# Substitutions in a minibinder against a cupin domain-containing protein

The target was a cupin domain-containing protein from Actinomycetota.

Target sequence: MSRPVVVVEPGQGHRFGNVEFLARTTDTPFFNLGIVTLGPGQGVERHVHRAEDDSFLVLDGTLSVTLGEDGREVAAGAGTFVLIPDGTPHAIVNNGATDVRILNIHAPGGFDRRIGLR

Starting binder sequence: QDFKFTDDPKESVEEFEEYLKEMAEKSTNPYKRELAERFLRMMKKGMSDEEVIEWGESYLILISLLN

A model of the two together, with the target as the first chain:
């Protein structure tokens, strides 16, 4: 059985606050994909994922990213892609004065189900 | 946002449940309240302590992303 093709026009994803889900576990088992908008000072504190890779492509703005056990810092501007394997500690924050938008991908799928959104 | 699971699974799950109840009642962010309510409903339908901890880590990530 093949899964249906999914086409999401700009802004037509499933919104939950500042997160717009474009592909969810009901669409594919292979990843969750969404757009996250972070205002000035917003981010996610140091954390680690188990059994999933976290990755993102910066669409707008510059995201401050802290990576690995050593806390390597990266200023990820628009167009920058970051792949963070499972088990790697990381943090992100918008230290700028304008919104940051990222395309965020969790792989494999299931993140949306684990948080009760599906 | 400040919640962390500890080495004692049963105690951590009890503390997480209280954290969720406080979020659902007191948060000024309606999306944080809704997410907490959804997780509490999942727990009431049955989750092992291990499931609560594993899925709760994902919950804490999304809560940190919400404005």

All structures and effects on binding were computed, so they are plausible estimates rather than measurements.

## Round 1: L35S

Serine replaced the binder's L35, which lay in helix 2 against target F16 and L117. Predicted affinity fell, and the starting design remained the current lead. The variant could not be placed reliably on the target, possibly because a small polar side chain could not cover these hydrophobic residues.

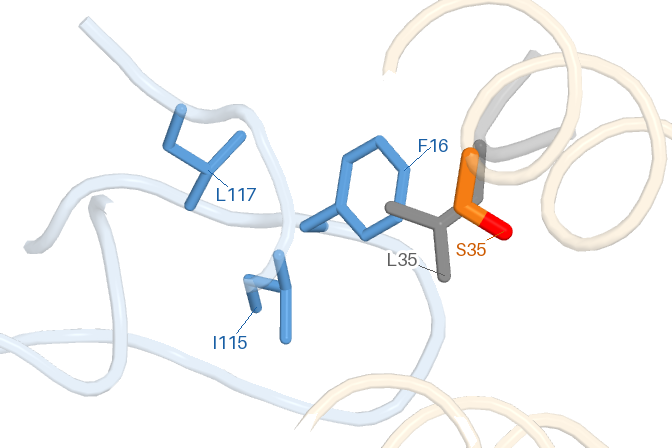
L35S, with the old side chain in gray, the new one in orange, and target F16, I115 and L117 in blue. Each close-up shows one of several predicted models, with close polar atoms joined by dashes; the discussion ignores those that don't recur across predictions.

## Round 2: I61L

In helix 3, I61 touched target H47, H49 and F111 and was changed to leucine. The substitution lowered predicted affinity and was dropped. No dependable binding geometry emerged. Since both side chains are hydrophobic and equal in size, the position of the branch may have mattered.

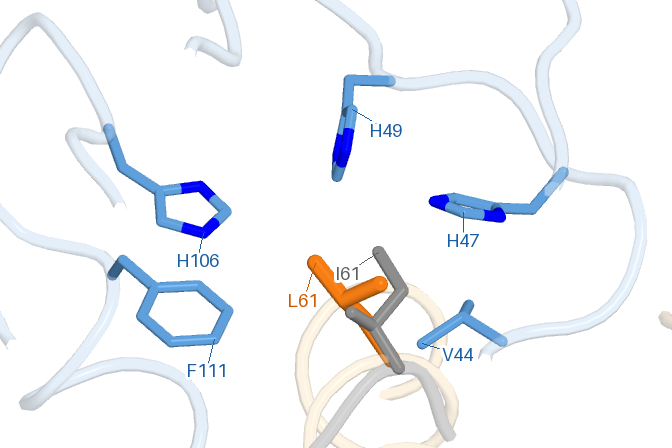
I61L beside target V44, H47, H49, H106 and F111.

## Round 3: L62S

The neighboring L62, which contacted target F111, I115 and L117, became serine. Predicted affinity fell, so leucine stayed. The modelled complex was uncertain, but serine probably left this nonpolar patch poorly filled.

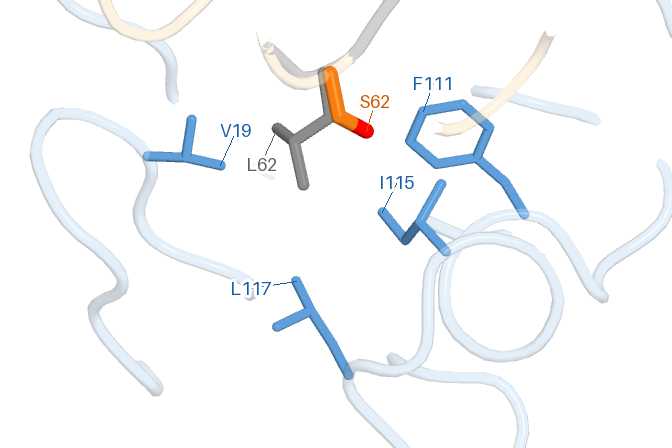
L62S overlaid on the earlier design's pose, with target V19, F111, I115 and L117.

## Round 4: Y31V

Valine was substituted for Y31, a helix 2 residue resting on target F16 and G17. A fall in predicted affinity left the current lead unchanged. The variant's placement was unresolved. Valine may have been too short to replace a flat ring lying over the phenylalanine and the glycine backbone.

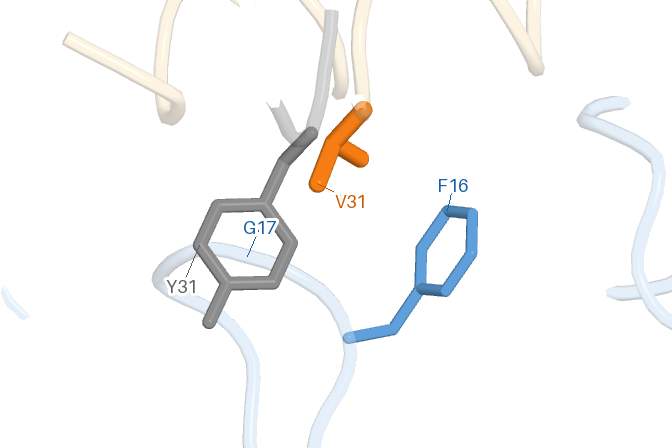
Y31V with target F16 and G17.

## Round 5: P9E

P9, in helix 1, had no consistent target contact and was replaced by glutamate. Predicted affinity was essentially unchanged, and proline was retained. Glutamate also found no steady partner, as expected for a position away from the interface.

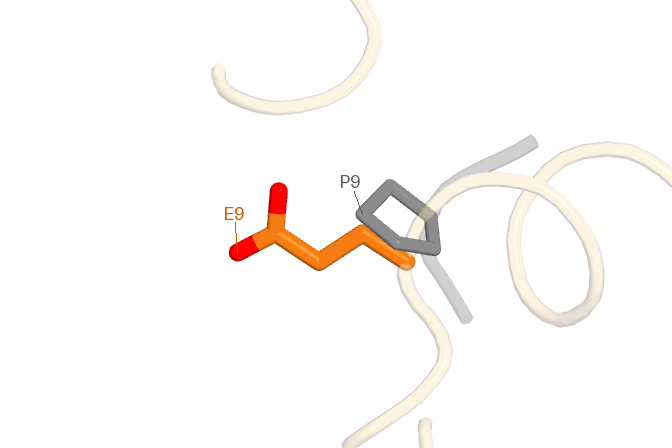
P9E, with no target residue near enough to be drawn.

## Round 6: R38K

Lysine replaced R38 of helix 2, which hydrogen-bonded to the backbone of target G116 and leaned on L117. Predicted affinity held about level, and the substitution was not kept. Lysine only grazed those two residues, suggesting that arginine's contacts had brought little net benefit.

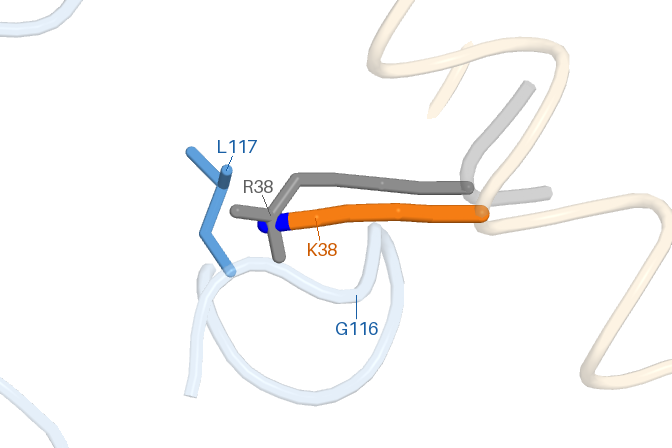
R38K near target G116 and L117.

## Round 7: L62F

L62, seated against target F111, I115 and L117, was changed to phenylalanine. Predicted affinity rose sharply, and this variant became the current lead. The ring kept leucine's partners and also reached target F16, V19 and F21. It apparently filled a hydrophobic, partly aromatic pocket that leucine had only partly occupied. This seemed to outweigh the contacts lost between binder I61 and target F111 and between binder S64 and target V44.

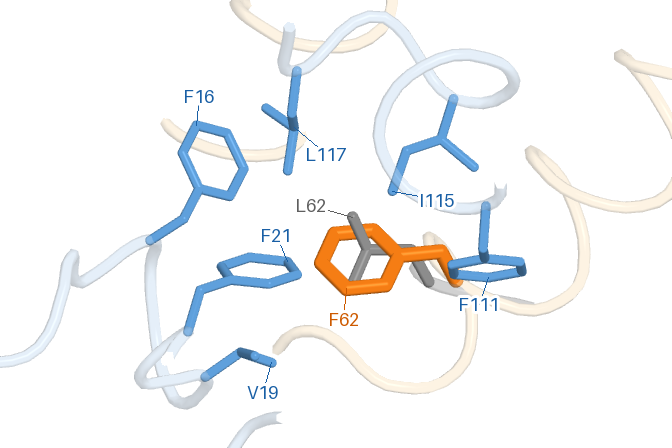
L62F among target F16, V19, F21, F111, I115 and L117.

## Round 8: E54Y

Tyrosine replaced E54, a helix 3 residue without a steady partner on the target. Predicted affinity scarcely moved, so E54 remained. Tyrosine did lie against target R50 and R114, but contact with these flexible, charged side chains may have been worth little.

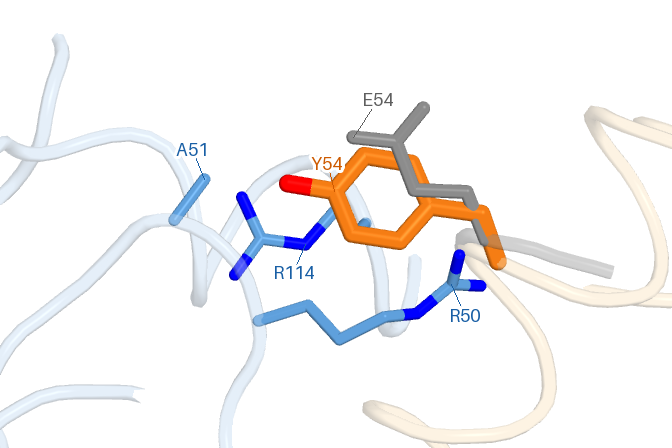
E54Y with target R50, A51 and R114.

## Round 9: L65H

At the end of helix 3, L65 touched target V36 and V44 and made a backbone hydrogen bond to target N18. Changing it to histidine caused a large fall in predicted affinity, and leucine was kept. Histidine preserved the hydrogen bond and the V44 contact but lost V36. Binder R38 also lost its hydrogen bond to target G116, and binder N67 its packing against target Q42. A polar ring probably suited the valine-lined surface poorly.

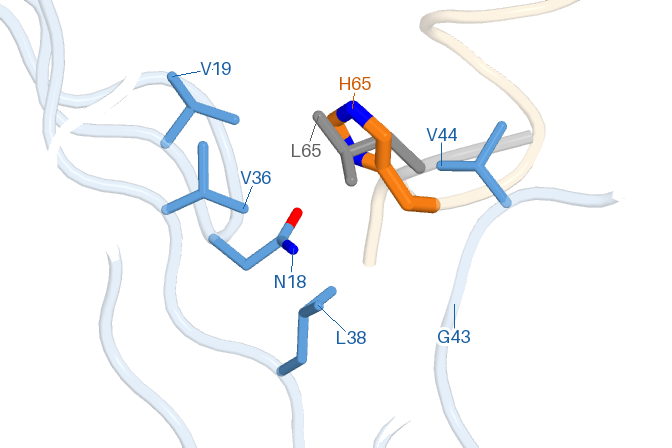
L65H beside target N18, V19, V36, L38, G43 and V44.

## Round 10: Y59F

Y59 in helix 3, which only brushed target I115, became phenylalanine. Predicted affinity rose, making L62F+Y59F the current lead. F59 touched I115 just as lightly, while binder I61 regained contact with target F111. The contacts did not clearly explain the gain, although removing a hydroxyl beside a nonpolar surface may have helped.

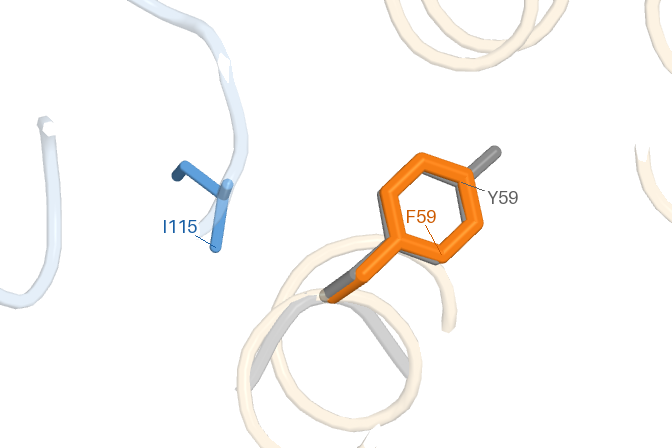
Y59F next to target I115.

## Round 11: L65Q

Glutamine was tried in place of L65, which met target V36 and V44 with its side chain and N18 with its backbone. Predicted affinity fell steeply, and the current lead stood. The variant had no trustworthy pose, but together with L65H the result suggested that this site needed a nonpolar side chain.

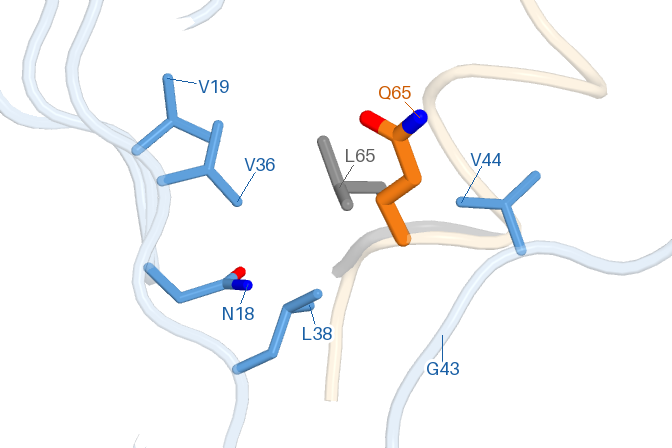
L65Q overlaid on the earlier design's pose, near target N18, V36, L38 and V44.

## Round 12: F62S

Serine replaced F62 in the pocket formed by target F16, V19, F21, F111, I115 and L117. The result was a large fall in predicted affinity, and the substitution was discarded. New contacts could not be assigned with confidence. As in round 3, serine presumably offered too little nonpolar bulk.

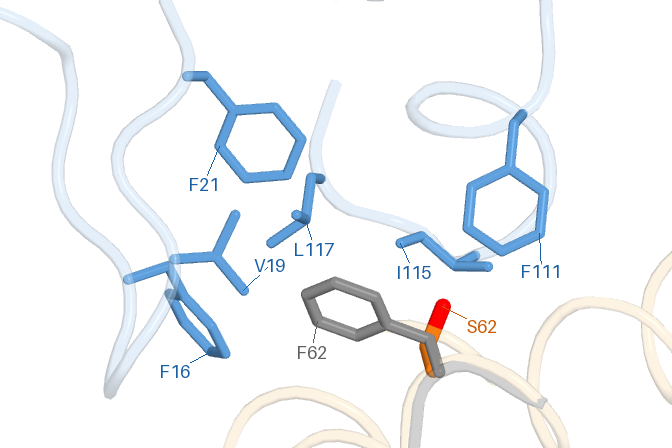
F62S overlaid on the earlier design's pose, with target F16, V19, F21, F111, I115 and L117.

## Round 13: W55P

W55 of helix 3, lying against target R113 and R114, was changed to proline. Predicted affinity fell sharply, so tryptophan stayed. No reliable complex was obtained. Proline removed the broad indole surface and, lacking a backbone amide hydrogen, may also have disrupted the helix. These effects could not be separated.

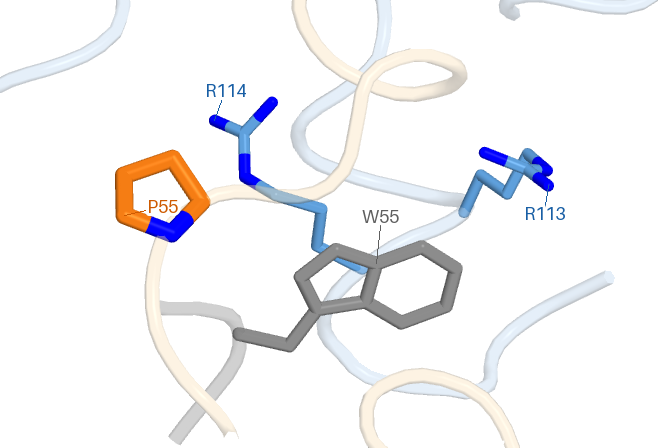
W55P overlaid on the earlier design's pose, with target R113 and R114.

## Round 14: E57D

E57, a helix 3 residue in marginal contact with target R50, was shortened to aspartate. There was no appreciable change in predicted affinity, and E57 was retained. Aspartate had no lasting target contact, implying that the glancing one had mattered little.

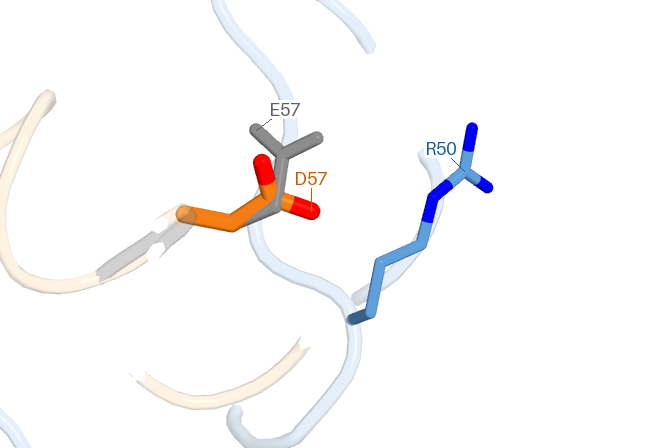
E57D near target R50.

## Round 15: L35E

Glutamate took the place of L35, which covered target F16 and L117. Predicted affinity fell far below that of the current lead, which was kept. The binding geometry was uncertain, but burying a charge there would probably be costly. Like L35S, this pointed to a need for hydrophobic contact.

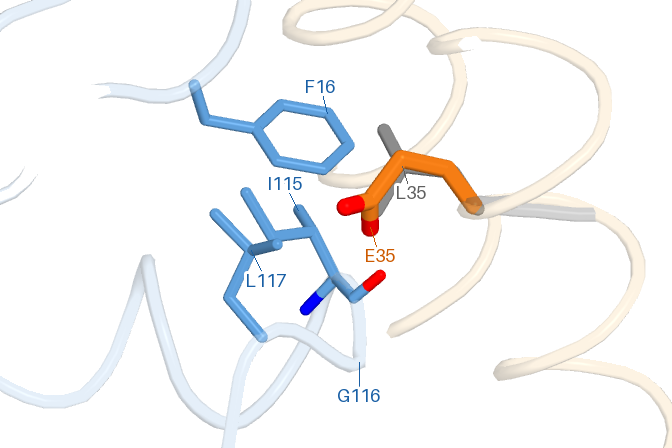
L35E overlaid on the earlier design's pose, with target F16, I115, G116 and L117.

## Round 16: F62L

F62, spanning target F16, V19, F21, F111, I115 and L117, was returned to leucine. The reversion greatly lowered predicted affinity and was not adopted. Leucine reached only F111 and I115, and renewed contact between binder S64 and target V44 did not compensate. Hydrophobicity alone thus seemed insufficient without the ring's size and shape.

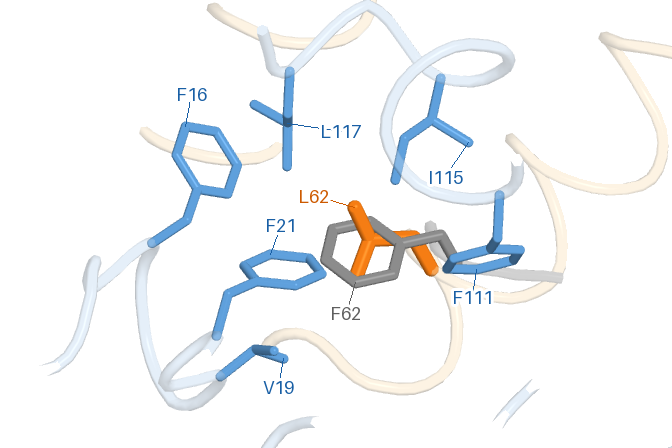
F62L among target F16, V19, F21, F111, I115 and L117.

## Round 17: R38N

Asparagine replaced R38, which rested on target G116 and hydrogen-bonded to its backbone. Predicted affinity rose substantially, and the variant became the current lead. N38 kept both interactions and added contact with target R118. Binder L35 now reached target G116, and binder R41 lay against target R118 despite their like charges. Binder I61 lost contact with target F111, as did binder F62 with target L117.

A short, neutral amide may have let helix 2 settle against the target's terminal loop, where a long, positive arginine or lysine could repel R118.

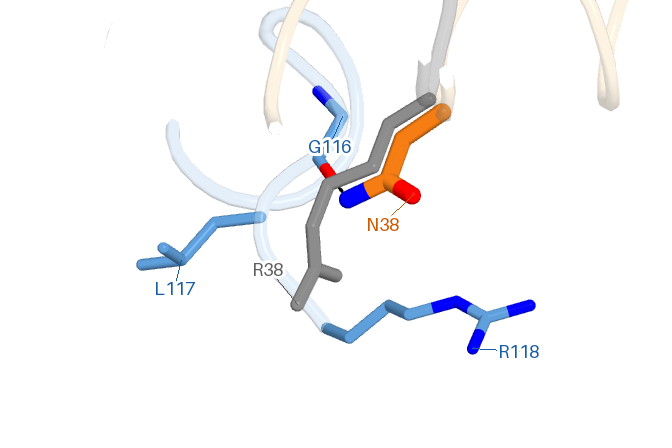
R38N with target G116, L117 and R118.

## Round 18: R41E

R41 in helix 2, touching the similarly charged target R118, was changed to glutamate. Predicted affinity stayed about the same, and R41 was kept. E41 formed a salt bridge with R118, whose benefit may have been offset by lost packing or weakened by surrounding water.

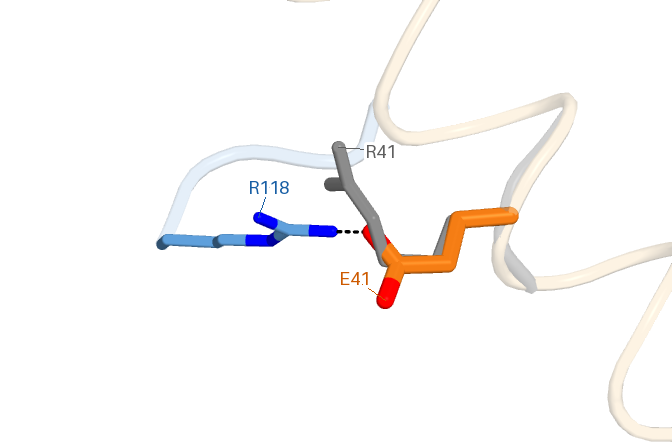
R41E beside target R118.

## R38N+Y59F+L62F

The best design overall carried R38N+Y59F+L62F. Its predicted affinity was far above that of the starting design, and its interface was modelled with confidence.

Final binder sequence: QDFKFTDDPKESVEEFEEYLKEMAEKSTNPYKRELAENFLRMMKKGMSDEEVIEWGESFLIFISLLN

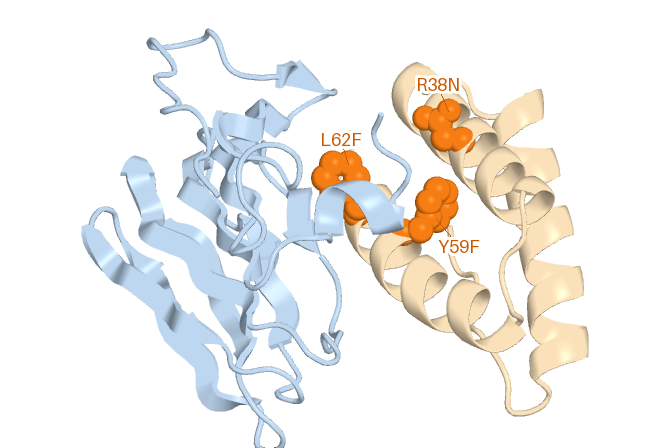
The final complex, with the target in pale blue, the binder in pale orange, and the side chains of R38N+Y59F+L62F as orange spheres.

The predictions favored a largely hydrophobic face built from binder helices 2 and 3. At its center, position 62 needed phenylalanine to reach target F16, V19 and F21 as well as F111 and I115. Leucine was preferred at 35, against target F16 and L117, and at 65, against target V36 and V44. Around these, the models favored tyrosine over valine at 31, isoleucine over leucine at 61, and phenylalanine over tyrosine at 59. Tryptophan at 55 covered target R113 and R114, although it was compared only with proline. At 38, the preferred side chain was a short, neutral asparagine that hydrogen-bonded to the backbone of target G116.

The predictions argued against polar or charged side chains at the hydrophobic positions 35, 62 and 65, smaller residues at 62, and proline at 55. Changes at binder positions 9, 54, 57 and 41 offered no clear predicted benefit, even when they added packing or a salt bridge.